Mutating a minibinder against Acaryochloris anaerobic ribonucleoside-triphosphate reductase-activating protein

The target is the anaerobic ribonucleoside-triphosphate reductase-activating protein from Acaryochloris.

Target sequence: MKTTQKIDPLLSLIAVPPGYLNVMGYWDASEENGPGCRAVVWLQGCHRHCSDCANPQSWSFELNELISIDRMFRTIVRNPKNEGVTFAGGEPFWQASALALLAKRLKAEGLNTMAYTGFTLERLLAPYAPAGSQALLDQLDLVVDASVCKTPVGCFL

Starting binder sequence: NWREKFEEQVEKWAERLVRRAKKKAKEAKKKGKKVAFYYKIYRKNKKGKFKLYFTIFVIYFYKF

The two are predicted to dock like this:
């Protein structure tokens, strides 16, 4: 689709089949992306384009790599060094329903779960949160909400 | 025990996150960019509710 880059983020998410994730990248056994040693799943697609973003290639909502929840689950649990999982990348909560299913399975295997998000926790708890947000929050042990470049704190000057 | 291990890991990681935020702020300052980093870390308690565990923010300003 030549015009998919201009499509509303929600329309881009419709292109991801049920049971799949649109993934920018995957890192195994990281000690740099949360507590302990963990898998990191970098989700593709972000509505925010912060100037100091570490992962600008994750901004596009175009399909990058579709990976089934089952395959992602097996990849993570296959490495016993992974004590948990971190959802990062673009904005994980745009794929919250699929991530909730993945996180539930991972927690059943004893892994802890966390996500970085550009949404505030208050916004994610509100009725207008992205679809599946409550389901994902139910499966997370930690949430880091990070407001970069657009916080109400007086550094915008 | 395993719960104490996780809590220790979270503390060590939170300290690393603070250091990274400060480093990014210094880099942004060198480039003349205005930035605030605002990290709120929430932990889920036994009742299933997220409670604020720690707030990290780095503020640069400002103007003149």
């Amino acid at each position: 689709m030549k015009t998919t880059q201009k499509i509303d983020p929600l329309l881009s998410l419709i292109a991801v089949p049920p049971g799949y994730l649109n993934v920018m990248g995957y890192w195994d056994a990281s000690e740099e992306n949360g507590p302990g040693c963990r898998a990191v799943v970098w989700l593709q697609g972000c509505h925010r384009h912060c100037s100091d973003c570490a992962n600008p290639q994750s901004w596009s909502f175009e399909l990058n790599e579709l990976i089934s929840i089952d395959r992602m689950f097996r990849t993570i649990v296959r490495n016993p060094k992974n004590e948990g999982v971190t959802f990062a990348g673009g904005e994980p909560f745009w794929q919250a329903s699929a991530l909730a299913l993945l996180a539930k399975r991972l927690k059943a295997e004893g892994l802890n779960t966390m996500a970085y998000t550009g949404f505030t926790l208050e916004r994610l708890l509100a009725p207008y949160a992205p679809a599946g947000s409550q389901a994902l929050l139910d499966q997370l042990d930690l949430v880091v909400d990070a407001s970069v470049c657009k916080t109400p704190v007086g550094c915008f000057l | 025990n395993w719960r104490e291990k996780f809590e220790e890991q979270v503390e060590k990681w939170a300290e690393r996150l603070v250091r990274r935020a400060k480093k990014k702020a210094k880099e942004a300052k060198k480039k003349g960019k205005k930035v605030a980093f605002y990290y709120k870390i929430y932990r889920k308690n036994k009742k299933g509710k997220f409670k604020l565990y720690f707030t990290i923010f780095v503020i640069y300003f400002y103007k003149f």

Nothing here rests on a binding measurement; every structure and every outcome is a prediction.

The first mutant changes binder Val35 to Ile and ranks about level with the starting design. Val35, on the binder's first strand, has no consistent contact with the target, and the extra methyl group of isoleucine only brushes target Asp52. The starting design stays as the parent, meaning the best design so far, on which the next mutant is built.

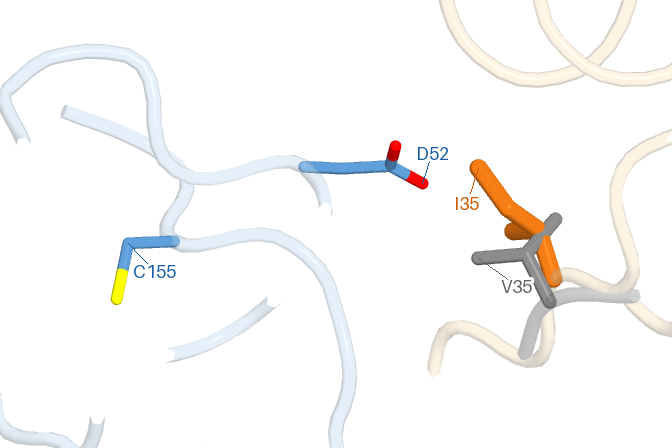
Binder Val35 to Ile, with the old side chain in gray, the new one in orange, and target Asp52 and Cys155 in blue. Dashes in these pictures mark polar contacts in a single prediction; the text goes by what most predictions agree on, which may be fewer bonds.

Changing Arg43 to Leu, further along that strand, improves the modelled interface. Arginine rests against target Leu142, whereas leucine only grazes it and target Asp141. The gains appear on the binder's helix, where Phe6 now meets target Asp141, and Val10 and Trp13 reach target Leu142. A shorter, uncharged side chain probably lets the helix settle around that hydrophobic residue. This mutant becomes the parent.

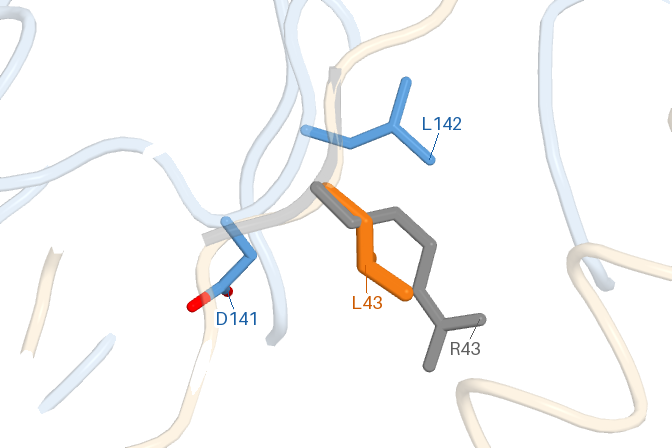
Binder Arg43 to Leu, shown with target Asp141 and Leu142.

With Ala25 to Leu and Phe50 to Ala together, the design ranks far lower. Helix position 25 makes no lasting contact with either side chain. Phe50, on the binder's second strand, sits against a hydrophobic patch of target Leu121, Leu137, Leu140, Leu142 and Val143, while alanine manages only a faint touch on Leu121. Losing the ring is the likely cause, although the mutations are not tested separately. Neither is kept.

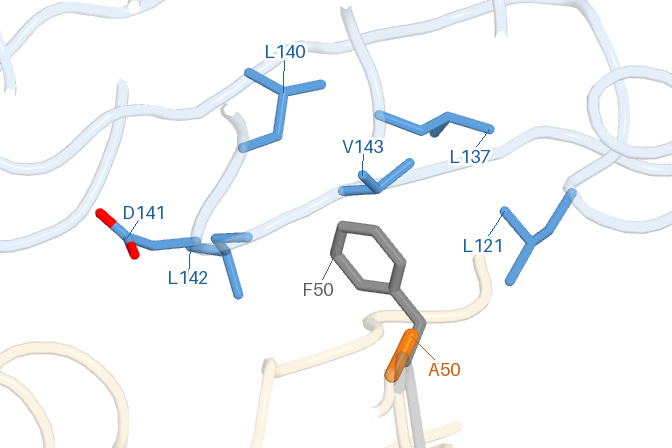
Binder Phe50 to Ala, with target Leu121, Leu137, Leu140, Leu142 and Val143.

The next mutant combines Lys5 to Met, Val10 to His and Phe50 to Ile, and the modelled interface deteriorates sharply. On the helix, Met5 gives up a marginal contact with target Glu83. His10 hardly reaches target Pro35, where valine lay against both Pro35 and Leu142. Ile50 keeps only Leu137 of the target's hydrophobic patch. Binder Phe6 and Gln9 also lose some packing, and new contacts elsewhere, including a hydrogen bond from binder Trp13 to target Tyr116, do not compensate. Poorer hydrophobic fit at positions 10 and 50 is a plausible explanation. The parent stands.

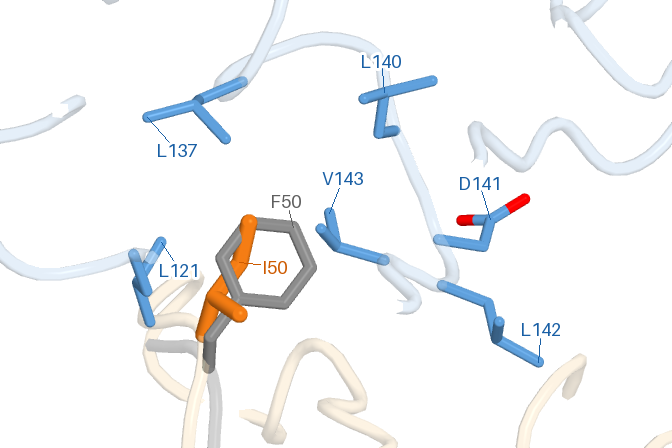
Binder Phe50 to Ile, with target Leu121, Leu137, Leu140, Leu142 and Val143.

Trp2 to Lys paired with Tyr38 to Leu ranks higher. At the start of the helix, a tryptophan that merely skims target Asp141 gives way to a lysine that hydrogen bonds to the backbone of target Gly110. On the first strand, Leu38 keeps tyrosine's packing against target Val148 and adds a backbone hydrogen bond to it, while binder Ala36 forms another with target Lys150. Either the new polar contact or the longer strand pairing could be responsible. Both mutations pass into the parent.

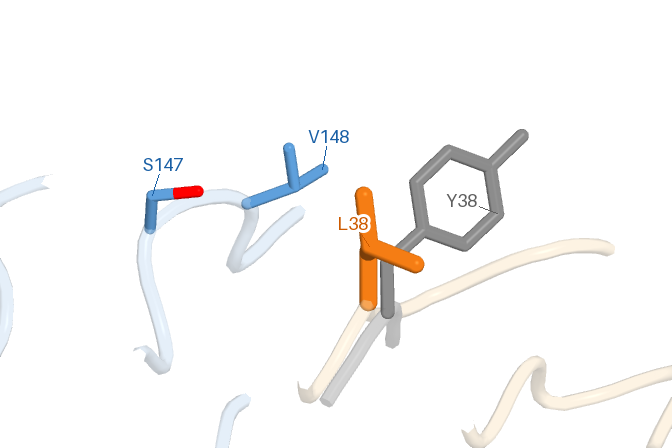
Binder Tyr38 to Leu, beside target Ser147 and Val148.

A mutant carrying Gln9 to Lys, Lys40 to Pro and Lys44 to Arg ranks much lower. Helix residue 9 trades a hydrogen bond to target Glu83 for a salt bridge, but stops packing against target Pro35 and Gly36. On the first strand, Arg44 touches target Asp138 without lysine's hydrogen bond to its backbone. Pro40 keeps the contacts with target Asp145, yet the backbone bonds from binder Ala36 and Leu38 disappear. Proline has a constrained backbone and no amide hydrogen, so it may distort the strand, though any of these mutations could contribute. All are discarded.

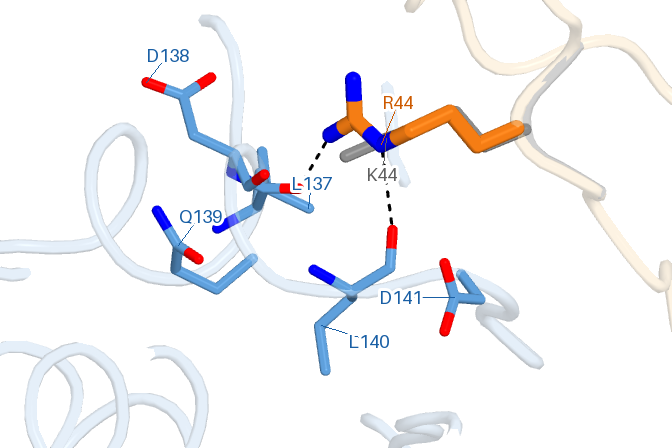
Binder Lys44 to Arg, with target Leu137 through Asp141.

When Phe6 to Asp, Gln9 to Val and Leu38 to Ala are combined, the modelled interface deteriorates severely. Phe6 reaches from the helix to target Pro35, Asn112 and Asp141, and aspartate holds none of these contacts. Val9 still meets target Pro35 but leaves Gly36 and cannot hydrogen bond to Glu83. Ala38 touches target Val148 without the backbone bond, and binder Lys2 loses its bond to target Gly110. Replacing a well-packed ring with a negative charge near an acidic target residue looks costly, but that effect is not isolated. The parent is unchanged.

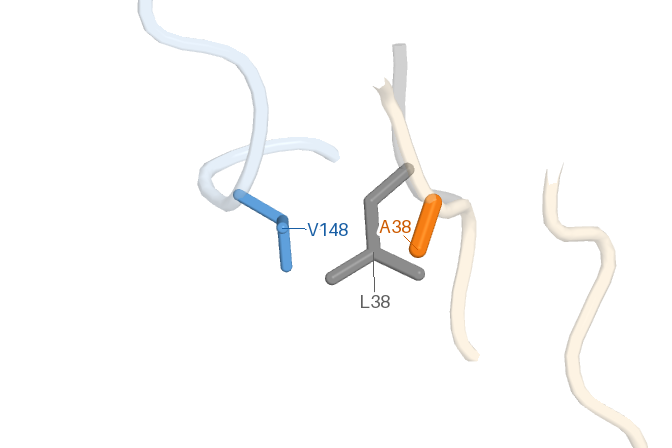
Binder Leu38 to Ala, next to target Val148.

Phe37 to Ile alone leaves the ranking essentially where it is. This first-strand phenylalanine lies against target Val153 and Phe156, whereas isoleucine only brushes target Thr151. Binder Tyr39 and Lys40 also shed some packing, so these contacts appear to count for little. The mutant does not replace the parent.

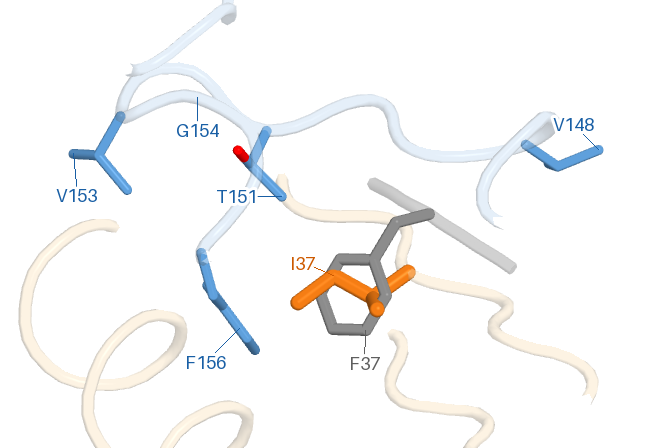
Binder Phe37 to Ile, with target Thr151, Val153 and Phe156.

Combining Trp13 to Phe, Phe37 to Ile and Tyr42 to Phe gives a design that ranks higher. On the helix, Phe13 covers the same target residues as tryptophan: Gly34, Pro35, Met114, Tyr116, Leu142 and Val144. On the first strand, Phe42 keeps the packing against target Leu121 and the backbone bond to Val143 but no longer touches Asp145, while Ile37 has no stable contact. Binder Lys24 gains a hydrogen bond to the backbone of target Asp52.

The contacts do not clearly explain the gain. Perhaps rings without polar groups suit these largely hydrophobic sites better, given that Phe37 to Ile is neutral alone. The backbone bonds from binder Ala36 and Leu38 are lost here, so they seem dispensable. The new parent carries all three mutations.

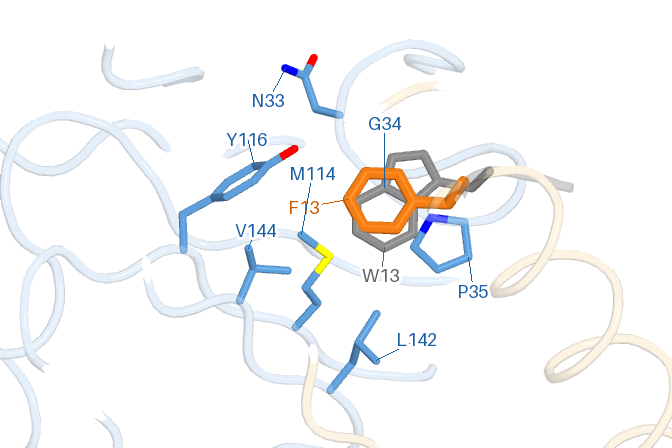
Binder Trp13 to Phe, with target Gly34, Pro35, Met114, Tyr116, Leu142 and Val144.

Lys33 to Phe, Phe42 to Leu and Phe50 to Tyr together rank far below the parent. Loop position 33 has no regular contact before or after. Leu42 retains the backbone bond and adds packing against target Val143 and Asp145, though its binder neighbour Ile41 comes away from target Val144. Tyr50 hydrogen bonds to the backbones of target Leu137 and Leu140 but loses Leu142. Burying a hydroxyl may cost more than those bonds repay, or position 42 may need a ring; the contacts cannot settle it. None of the mutations is retained.

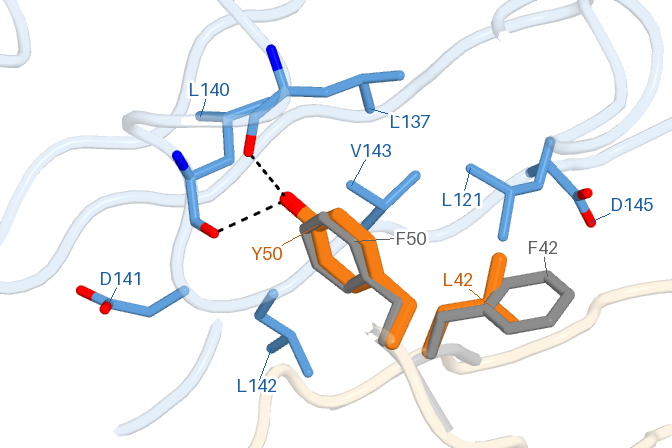
Binder Phe50 to Tyr and Phe42 to Leu, with target Leu121, Leu137, Leu140, Leu142, Val143 and Asp145.

With Gln9 to His, Tyr39 to Leu and Lys44 to Trp, the modelled interface deteriorates. His9 reproduces glutamine's contacts. Leu39, on the first strand, stays against target Ala146 and Phe156 and adds Leu157, but lacks tyrosine's hydrogen bond to the Gly154 backbone. Trp44 keeps the contacts with target Asp141 while losing the hydrogen bonds to the backbones of Leu137, Asp138 and Leu140. Lysine's ammonium group suits such carbonyls at the end of a target helix, which makes its removal the leading suspect. Binder Lys5 also loses a salt bridge to target Glu83. The parent stays.

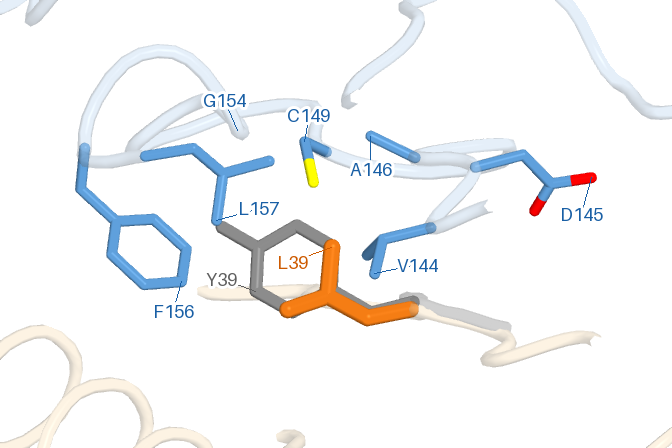
Binder Tyr39 to Leu, with target Ala146, Gly154, Phe156 and Leu157.

Changing Lys23 to Arg makes no real difference to the ranking. The positive charge is preserved, and neither side chain at this helix position engages the target. The bond from binder Lys24 to target Asp52 drops out without evident cost, suggesting that it is minor. The parent keeps Lys23.

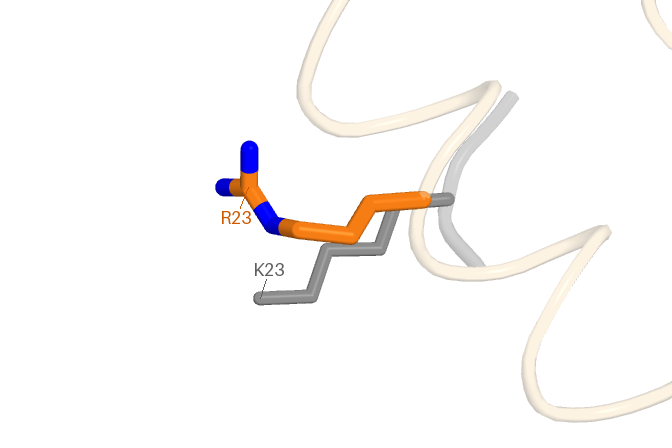
Binder Lys23 to Arg, with no target residue near enough to draw.

The mutant with Ile41 to Lys and Phe42 to Ile ranks far lower. In the parent, Ile41 lies against target Leu142 and Val144, while Phe42 meets target Leu121 and pairs with the Val143 backbone. Neither replacement holds any contact, and the binder adopts a different pose. A charge facing the hydrophobic side of the target strand could well disrupt the pairing, although the lost ring may share the blame. Both mutations are dropped.

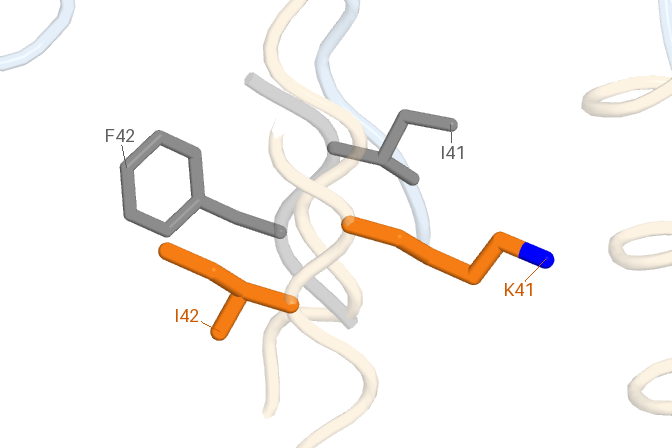
Binder Ile41 to Lys and Phe42 to Ile, with the old binder laid onto the new pose and no target residue close enough to show.

Leu17 to Ile, a single mutation on the helix, ranks lower. Leucine touches target Phe156 and isoleucine does not. Binder Arg20 also leaves that ring, and binder Lys24 loses its bond to target Asp52. Since the two side chains are isomers, shape is the likely issue: isoleucine branches closer to the backbone and is somewhat less comfortable in a helix. Leu17 is retained.

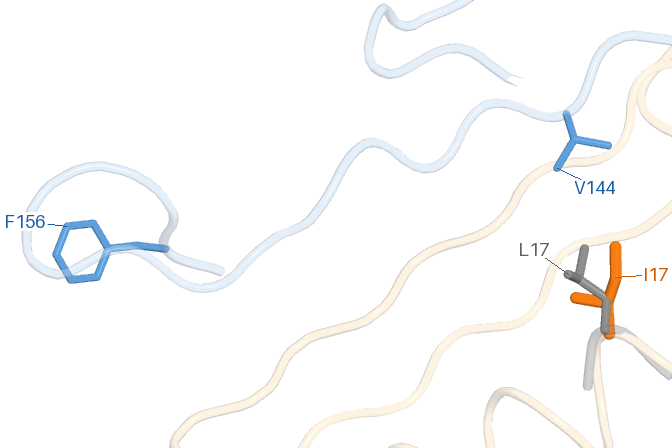
Binder Leu17 to Ile, with target Val144 and Phe156.

After Lys34 to Gly, the design ranks on a par with the parent. Either residue in this binder loop just skims target Thr151 and Pro152. Binder Leu38 gains packing against target Val148, while the contacts of binder Arg20 with target Phe156 and binder Lys24 with target Asp52 lapse again. Their loss is harmless here, which points to residue 17's own fit as the problem in the previous mutant. Glycine is not adopted.

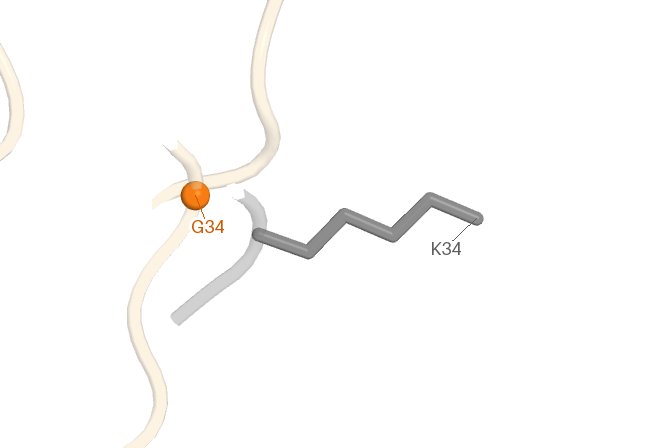
Binder Lys34 to Gly, with no target residue within drawing range.

Tyr39 to Ser leaves the modelled interface about as good as before. Tyrosine rests against target Ala146 and Phe156 and hydrogen bonds to the Gly154 backbone. Serine instead bonds to the backbones of target Asp145 and Val153 and touches the latter, as binder Leu17 now does too. The target's C-terminal loop seems able to accommodate quite different side chains here. The parent keeps Tyr39.

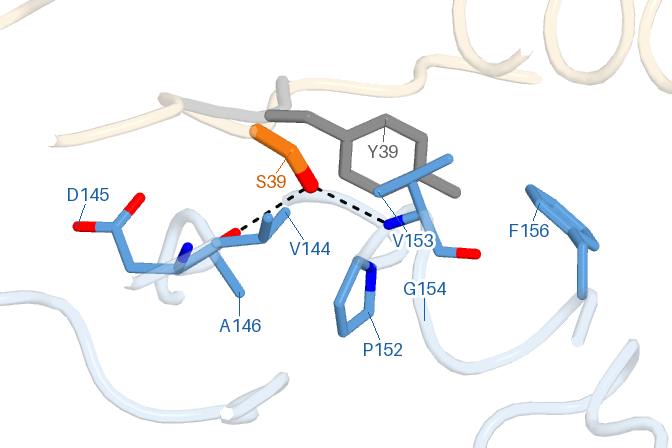
Binder Tyr39 to Ser, with target Asp145, Ala146, Val153, Gly154 and Phe156.

The best design overall carries Trp2 to Lys, Trp13 to Phe, Phe37 to Ile, Tyr38 to Leu, Tyr42 to Phe and Arg43 to Leu. It ranks far higher than the starting design, and its interface is predicted with confidence.

Final binder sequence: NKREKFEEQVEKFAERLVRRAKKKAKEAKKKGKKVAILYKIFLKNKKGKFKLYFTIFVIYFYKF

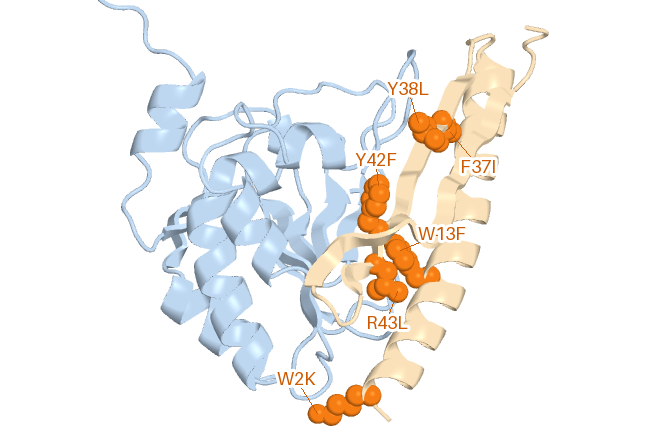
The whole final complex, with the target in pale blue, the binder in pale orange, and side chains that differ from the start as orange spheres.

For this target, the predictions favor a binder strand whose residues 40, 42 and 44 pair with the backbone of target Asp145, Val143 and Asp141, flanked by hydrophobic side chains. That means Ile41 against target Leu142 and Val144, leucine in preference to arginine at 43, Phe42 against target Leu121, and Phe50 in the leucine-rich patch. Binder Lys44 adds hydrogen bonds to the backbone at the end of the target helix.

On the binder's helix, the predictions favor phenylalanines at 6 and 13 and a small hydrophobic residue at 10, all gathered around target Pro35. Position 9 suits a side chain such as glutamine that can both pack and hydrogen bond to target Glu83, and position 17 suits leucine against target Phe156. The preferences at 17 and 43 rest on single mutations; the others are inferred from contacts and combined mutants. Binder positions 23, 34, 35, 37 and 39 each tolerate the single mutation tried there.

The changes to avoid, judging by the lower-ranked mutants, are shrinking Phe50 or giving it a hydroxyl, putting charged or polar residues at 6, 10 or 41, placing proline in the pairing strand, replacing Lys44 with something bulkier, and using isoleucine at 17.